# A helical minibinder against a Fis family regulator

A helical surface that mixes hydrocarbon with charge poses a double problem. A partner must cover leucine, alanine and isoleucine side chains while accommodating the arginine, histidine, serine and acidic groups among them, which give up water at a cost. Such a site was presented here by a Fis family transcriptional regulator from Paraburkholderia terrae, and its partner was a helical minibinder of 93 residues. All structures were computed rather than measured, so every effect on binding is a prediction.

Target sequence: MLLPLNAAAARAQSLNYHLAFAVCRSGSGKQDNFNQLTLVMYLTWLLQQRGYGALPVERYQAAEQGIESAFVRANDCGTWELTSEAAVSFEAILALHDSQLSIVPVHLIKSAEQVLMRVVAGEIPPPIPEAS

Starting binder sequence: GESKEEIYEEMRDEIIDYFDNAMDDYQDWYDDLAEIAKDLIREGDDDDDADEKIAELEKIYDDMKDDNRDNLERMKRKRLDELDDEYLEELLD

Predicted complex (target, then binder):
């Protein structure tokens, strides 16, 4: 009964993340773009845990590893790079995020964003389980 | 009025229509996104690399369209299963 984002808002959010992905994938990405990929990765995971999606956890773990490697490289070398393996994982994540935007009620998205902000603030650990 | 069965059928049709329209709308949206991504390549690259990168982007967006449709089909089935469970509970009361 509760409504998802209207189509214009969903498309604006989708475009924002797809542009970040395109820039990172092309080799022109910078910190802000990788920050956006980090946000969509965690938001997609959080919404999946609430029943919206069924991507294997390994997709999320590969994407997270790619983000971590990009930040290490930027710290060590001053350059930003998205590996091909991480790019494949983000393809699946973006497709799921778009599916989520079309049907997830707004209040659940906002609730997940509140959890995400606590992750960003360092108040709780990153929510994707570590690979063993 | 409407019987419980008629209400169930109307709700089922509304769910199916909603997800089917969302799938079609996102297929069109992905065509737009693919063109945006290809335009970024054309602005930044020479002609030889551009052709290979554009072909790769077309494959990527074709795969994303399939993934998005698969995701929405799964979500549609889950919603229809939830409706069926609710209807069965009403019949058992």
């Amino acid at each position: 009964m509760l409504l998802p984002l209207n189509a214009a808002a969903a498309r604006a959010q989708s475009l924002n993340y797809h542009l970040a992905f395109a820039v990172c994938r092309s080799g022109s990405g910078k910190q802000d773009n990788f920050n956006q990929l980090t946000l969509v990765m965690y938001l997609t995971w959080l919404l999946q845990q609430r029943g919206y999606g069924a991507l294997p956890v390994e997709r999320y773990q590969a994407a997270e590893q790619g983000i971590e490697s990009a930040f290490v490289r930027a710290n060590d070398c001053g350059t930003w790079e998205l590996t091909s393996e991480a790019a494949v994982s983000f393809e699946a994540i973006l497709a799921l995020h778009d599916s989520q935007l079309s049907i997830v009620p707004v209040h659940l998205i906002k609730s997940a964003e509140q959890v995400l902000m606590r992750v960003v603030a360092g108040e709780i650990p990153p929510p994707i389980p570590e690979a063993s | 009025g409407e019987s419980k069965e008629e209400i169930y059928e109307e709700m089922r049709d509304e769910i199916i229509d909603y997800f089917d329209n969302a799938m079609d709308d996102y297929q069109d949206w992905y065509d737009d996104l693919a063109e945006i991504a290809k335009d970024l390549i054309r602005e930044g690259d020479d002609d030889d690399d551009a052709d290979e990168k554009i072909a790769e982007l077309e494959k990527i967006y074709d795969d994303m369209k399939d993934d998005n449709r698969d995701n929405l089909e799964r979500m549609k089935r889950k919603r229809l299963d939830e409706l069926d469970d609710e209807y069965l509970e009403e019949l058992l009361d």

Each trial mutated the baseline, meaning the best binder so far, and was judged against it.

## Trial 1. Positions 36 and 78

Tryptophan in place of Ile36, with glutamine in place of Lys78, was predicted to be a setback. On binder helix 2, isoleucine had only grazed target Leu15 and Leu19, whereas the indole lay against both and against target His18. On helix 3, glutamine lost the lysine's hydrogen bond to the backbone of target Gly51. Either that loss or the added bulk could have been responsible, and neither mutation was kept.

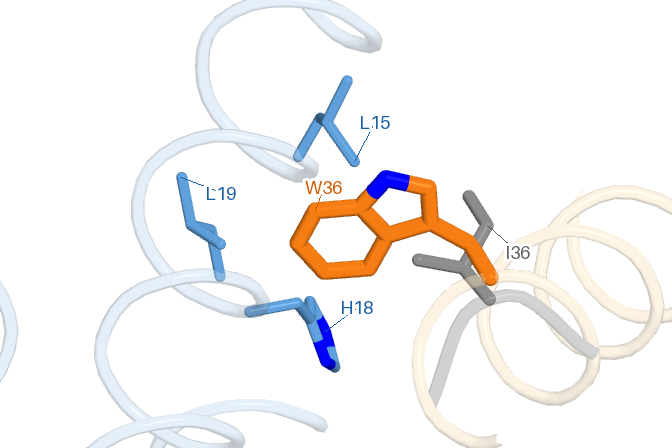
Tryptophan in place of Ile36 beside target Leu15, His18 and Leu19, with the old side chain gray, the new one orange and target residues blue. Each close-up shows one of several predicted models, with close polar atoms joined by dashes; the description keeps to bonds found in a majority of the models.

## Trial 2. Position 61

Should methionine be put in place of Tyr61, the prediction ran, recognition of the target would deteriorate sharply. This helix 3 tyrosine had rested against target His18 and hydrogen-bonded to it, while methionine found no lasting contact. A flexible thioether was presumably a poor substitute for a rigid ring bearing a hydroxyl. Tyrosine stayed.

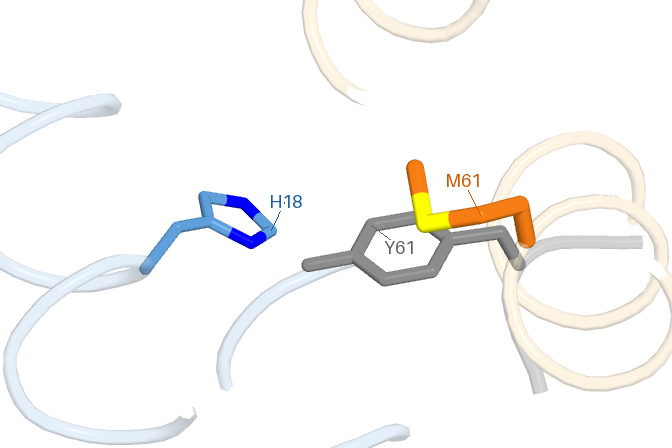
Methionine in place of Tyr61, with target His18.

## Trial 3. Position 60

Per the model, serine in place of Ile60 probably enhanced recognition of the target. The helix 3 isoleucine had pressed hydrocarbon against two charged target residues, Arg25 and Glu91. Serine hydrogen-bonded to both, suggesting that a small group able to donate and accept suited this spot.

Nearby, binder Leu57 gained contact with target Arg25, and binder Asp63 came close to the like-charged target Glu91. The improvement came although binder Glu56 lost its salt bridge to target Arg25 and binder Tyr61 its hydrogen bond to target His18, so that hydrogen bond alone may not explain trial 2. Ser60 entered the baseline.

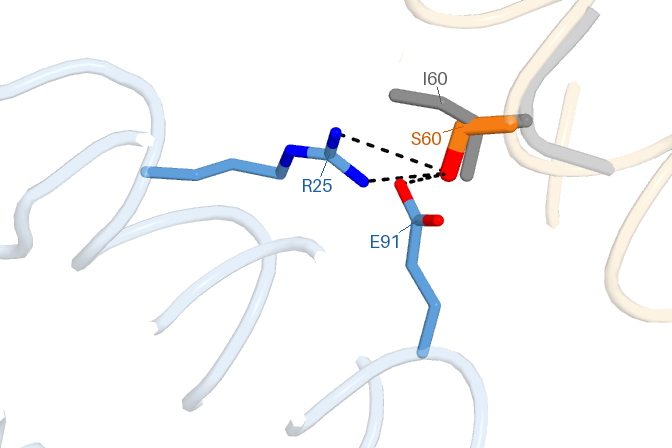
Serine in place of Ile60, with target Arg25 and Glu91.

## Trial 4. Position 30

The variant with valine in place of Tyr30 was expected to bind the target worse. From helix 2, tyrosine had reached target His18 and Asp98 and formed a hydrogen bond with the aspartate. Valine made no stable contact, apparently being too short to span the gap, and it had no hydroxyl to offer. The mutation was dropped.

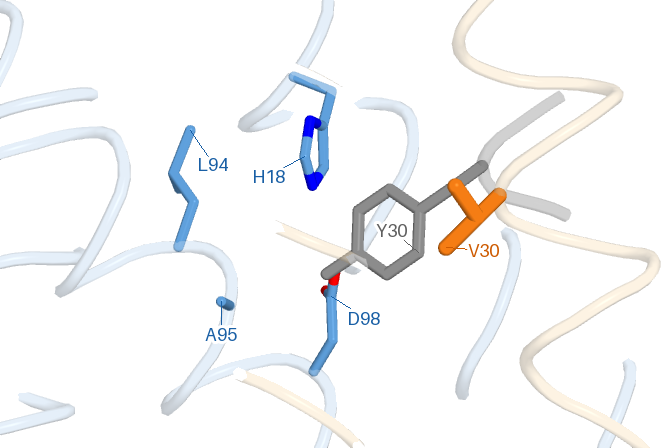
Valine in place of Tyr30, with target His18, Leu94, Ala95 and Asp98.

## Trial 5. Positions 26 and 64

Glycine in place of Tyr26 and isoleucine in place of Met64 were evaluated together, and the computed verdict was strongly unfavorable. On helix 2, glycine gave up the tyrosine's packing against target Asp98 and its hydrogen bond to that residue's backbone. On helix 3, isoleucine kept the methionine's contacts with target Glu91 and Ala95 and added His18. Glycine tends to loosen helices, and branched isoleucine adapts less readily than methionine, so either could have contributed. Both were discarded.

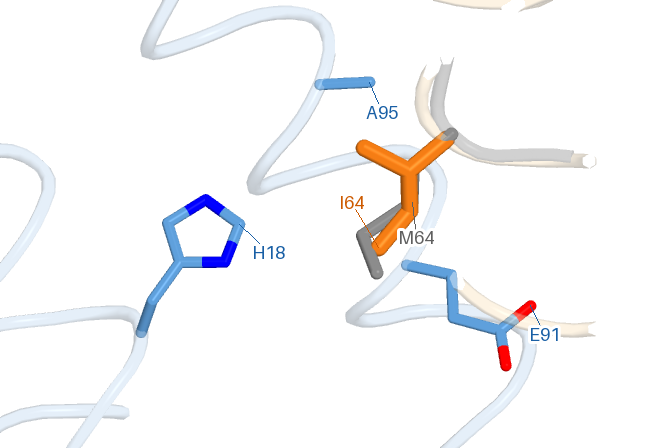
Isoleucine in place of Met64, with target His18, Glu91 and Ala95.

## Trial 6. Position 64

The model suggested that tyrosine in place of Met64 greatly hindered recognition of the target. Methionine had fitted against target Glu91 and Ala95, but the variant could not be placed on the target with confidence, leaving no new contacts to interpret. A broad, rigid ring may have been too much for this space. Methionine was retained.

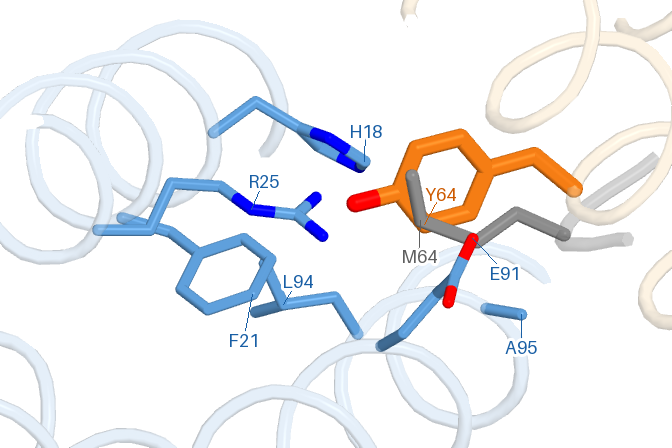
Tyrosine in place of Met64, with target His18, Phe21, Arg25, Glu91, Leu94 and Ala95.

## Trial 7. Positions 30 and 74

Leucine in place of Tyr30, with aspartate in place of Arg74, was predicted to be a large setback. Leucine merely brushed target His18 and Asp98 and could not reproduce the tyrosine's hydrogen bond. On helix 3, aspartate reversed a charge and lost the arginine's faint contact with target Ala54. The result agreed with trial 4, although the charge reversal may have shared the blame. The baseline stood.

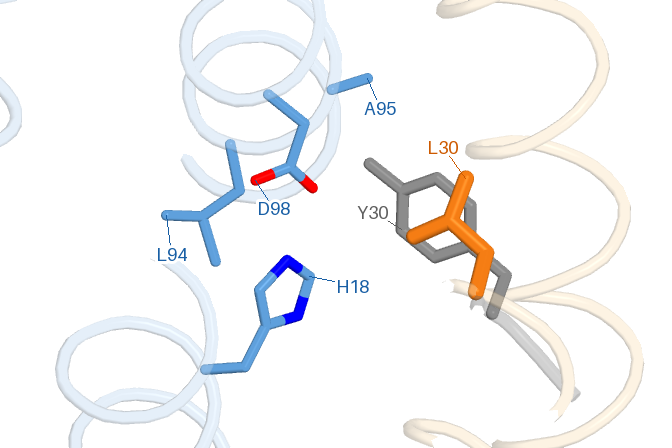
Leucine in place of Tyr30, with target His18, Leu94, Ala95 and Asp98.

## Trial 8. Position 68

With methionine in place of Asn68, recognition of the target was expected to continue essentially unaltered. This helix 3 asparagine had hydrogen-bonded to target Ser99 and the backbone of target Ala95. Methionine instead leaned on target Asp98 and Ser99, while binder Tyr61 recovered its contacts with target His18. These gains may have offset the lost bonds. Asparagine remained in the baseline.

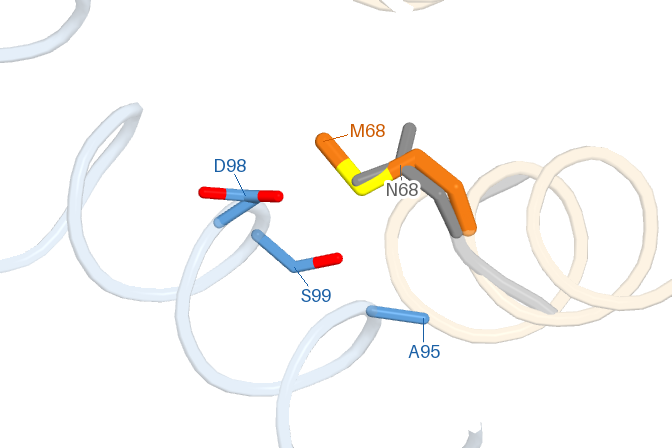
Methionine in place of Asn68, with target Ala95, Asp98 and Ser99.

## Trial 9. Positions 63 and 68

According to the model, arginine in place of Asp63, with histidine in place of Asn68, probably enhanced recognition. On helix 3, arginine turned a like-charge encounter with target Glu91 into a salt bridge. Histidine gave up the bond to target Ala95 but settled against target Asp98 and Ser99, hydrogen-bonding to both the side chain and backbone of the serine. Binder Tyr26 meanwhile let go of target Asp98. Both mutations made chemical sense, but neither was tested alone, and they entered the baseline together.

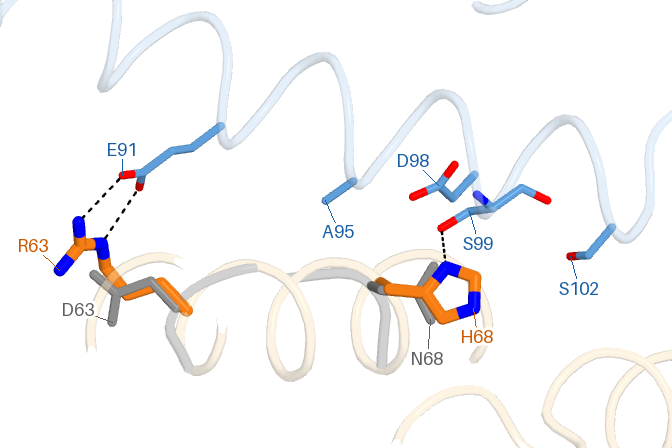
Histidine in place of Asn68 and arginine in place of Asp63, with target Glu91, Ala95, Asp98, Ser99 and Ser102.

## Trial 10. Positions 37 and 45

For the variant with leucine in place of Ala37 and histidine in place of Asp45, the forecast was weaker binding. On helix 2, alanine had skimmed target Ala22, and leucine added only a glancing contact with target Leu19. Loop position 45 made no steady contact in either form. Binder Leu40 lost its hold on target Ala22 and Val23, hinting that bulk one turn away disturbed the fit. Neither mutation was adopted.

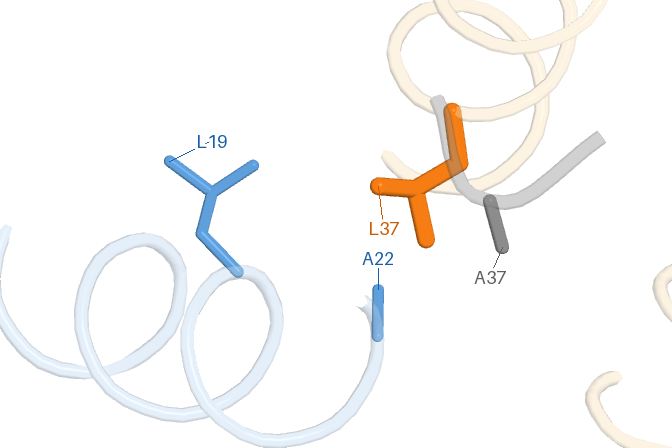
Leucine in place of Ala37, with target Leu19 and Ala22.

## Trial 11. Positions 18 and 69

Histidine in place of Tyr18 and lysine in place of Arg69 were assessed together, and the predicted effect was neutral. On helix 1, histidine preserved the tyrosine's packing against target Pro4 and Ile103 and its hydrogen bond to the isoleucine backbone, and also reached target Met1. One polar ring seemed able to replace another. Position 69, on helix 3, engaged the target neither before nor after. The baseline was unchanged.

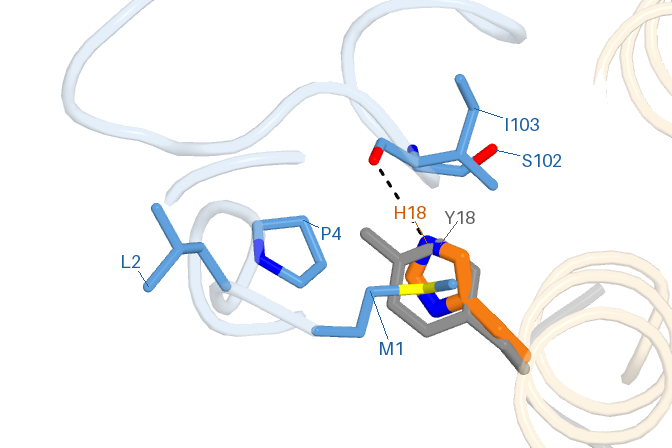
Histidine in place of Tyr18, with target Met1, Leu2, Pro4, Ser102 and Ile103.

## Trial 12. Positions 26 and 72

Were valine put in place of Tyr26 and methionine in place of Leu72, modelled recognition would continue much as before. In this baseline, binder Tyr26 only grazed target Arg11, and valine touched target Ser102 just as lightly. On helix 3, methionine covered target Ser99 and Ile103 as leucine had. Little seemed to depend on the ring at position 26 here. The pair was not carried forward.

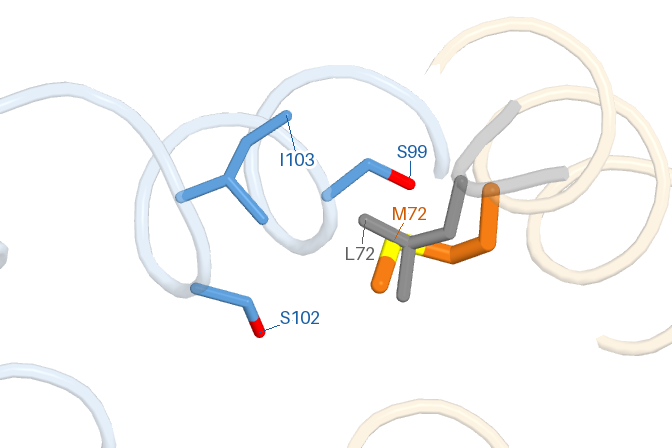
Methionine in place of Leu72, with target Ser99, Ser102 and Ile103.

## Trial 13. Positions 29 and 68

Glutamine in place of Trp29, with serine in place of His68, was likely a severe setback, by the model's account. The helix 2 indole had spread across target Arg11, Ser14 and Leu15 and hydrogen-bonded to the serine. Glutamine bonded to target Arg11 and Ser14 but no longer covered Leu15. Binder Ser68 scarcely reached target Ala95 and Ser99 and lacked the histidine's hydrogen bonds. Lost coverage at either position could have explained the result, and both mutations were rejected.

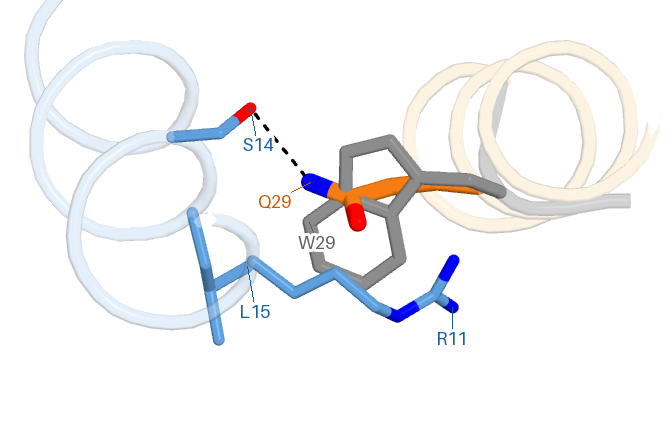
Glutamine in place of Trp29, with target Arg11, Ser14 and Leu15.

## Trial 14. Position 37

Should leucine alone be put in place of Ala37, recognition was predicted to deteriorate. Where alanine had brushed target Ala22, leucine again touched target Leu19 and Ala22 only lightly, and binder Leu40 again withdrew from target Ala22 and Val23. The leucine was thus sufficient for a setback like that of trial 10, perhaps because it hindered the close approach of helix 2. Alanine stayed.

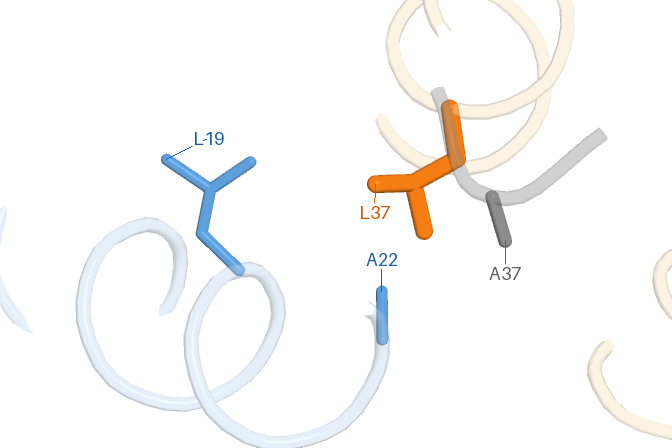
Leucine in place of Ala37, beside target Leu19 and Ala22.

## Trial 15. Position 40

Per the model, valine in place of Leu40 probably left recognition intact. Although shorter by a carbon, valine reached from helix 2 to the same target residues, Ala22 and Val23. This small nonpolar patch appeared to accept either aliphatic side chain. The baseline kept leucine.

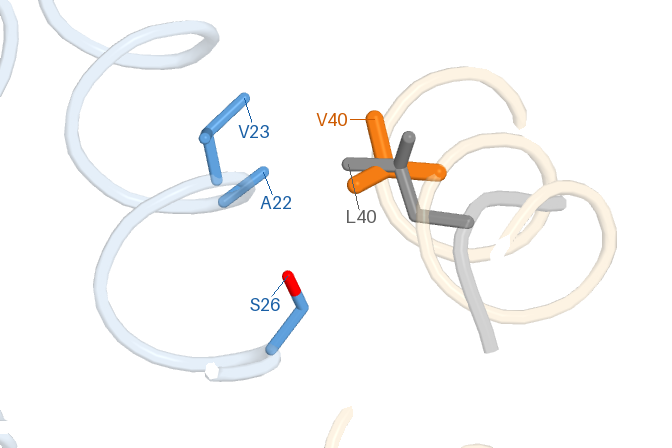
Valine in place of Leu40, with target Ala22, Val23 and Ser26.

## Trial 16. Positions 37 and 71

The variant with leucine in place of Ala37 and histidine in place of Asn71 was computed to bind worse. This time leucine made fuller contact with target Ala22 than alanine had. On helix 3, histidine kept the asparagine's contact with target Leu96 and added target Leu55 and Ala95, but forfeited a hydrogen bond to target Ser99. Because Leu37 had been unfavorable alone, the histidine's own effect remained uncertain. Both were set aside.

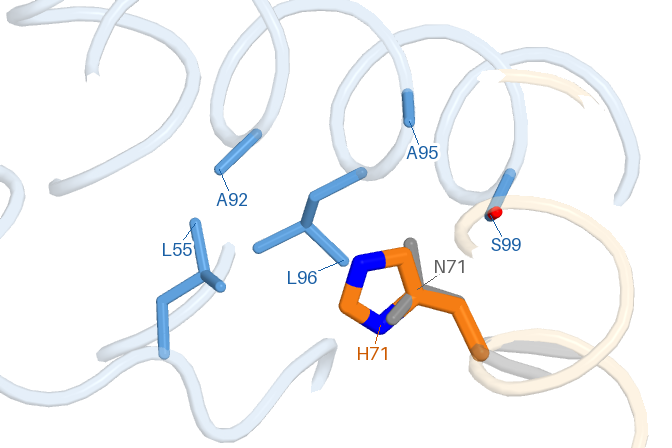
Histidine in place of Asn71, with target Leu55, Ala92, Ala95, Leu96 and Ser99.

## Trial 17. Position 57

Valine in place of Leu57 was evaluated for its effect on binding, and the computed call was neutral. The helix 3 leucine had rested against target Arg25, whereas valine had no persistent partner. That contact was apparently dispensable, or was offset as binder Tyr26 and Tyr30 closed on target Asp98. Leucine was retained.

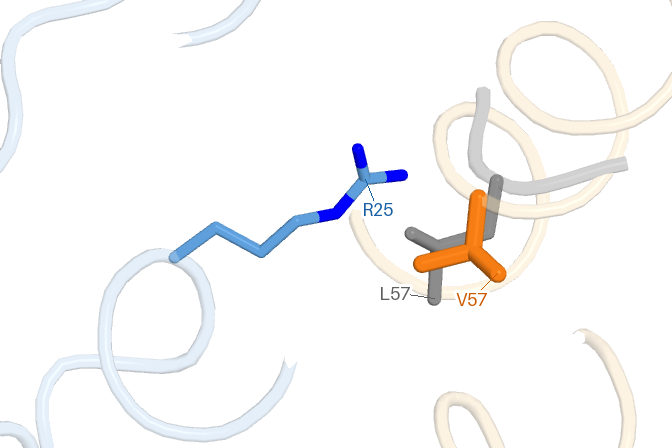
Valine in place of Leu57, with target Arg25.

## Trial 18. Positions 19 and 41

The model suggested that tryptophan in place of Phe19, with leucine in place of Ile41, hindered recognition. On helix 1, the larger ring met target Ile103 as phenylalanine had, gaining no new partner. On helix 2, leucine lost the isoleucine's contact with target Ser26, and neighboring binder Leu40 left target Ala22 and Val23. Loosening of this stretch was a plausible cause, though either mutation could have produced it. Neither was kept.

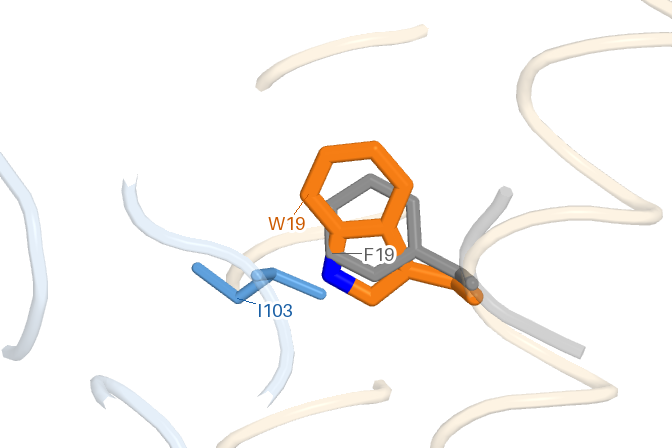
Tryptophan in place of Phe19, with target Ile103.

## The resulting design

The best design overall was that of trial 9, predicted to bind better than the start. It carried Ser60, Arg63 and His68, all on binder helix 3.

Final binder sequence: GESKEEIYEEMRDEIIDYFDNAMDDYQDWYDDLAEIAKDLIREGDDDDDADEKIAELEKSYDRMKDDHRDNLERMKRKRLDELDDEYLEELLD

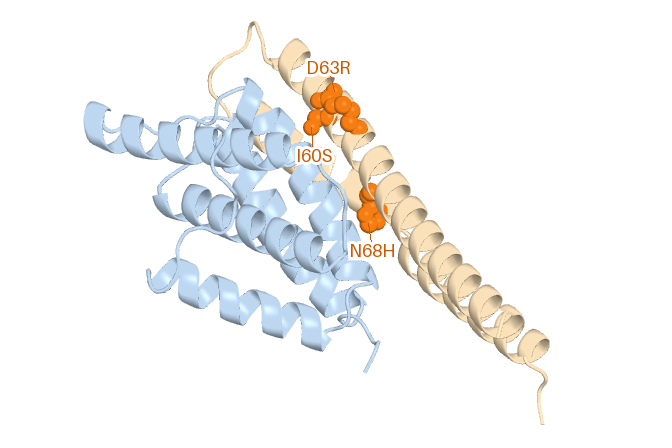
The final complex, with the target pale blue, the binder pale orange and side chains that differ from the start as orange spheres.

## What this target wants from a binder

The predictions favored polar partners for the target's charges. The clearest case was a small hydroxyl at binder position 60, serving target Arg25 and Glu91. A cation at 63 facing target Glu91 and a hydrogen-bonding ring at 68 facing target Ser99 were favored as a pair.

They also favored keeping the binder's tyrosines at 30, near target Asp98, and at 61, although the latter's contact with target His18 came and went. Flexible methionine suited binder position 64, and tryptophan at 29 had support from a paired trial only. Other binder positions looked more permissive: tyrosine or histidine at 18, tyrosine or valine at 26, leucine or valine at 40 and 57, and leucine or methionine at 72.

The predictions argued against aliphatic replacements for binder Tyr30, methionine at 61, tyrosine at 64 and leucine at 37, where small alanine was preferred. Added bulk was not reliably rewarded even when it touched more of the target, and the favored side chains were those that matched the charge and hydrogen-bonding needs of the residues opposite.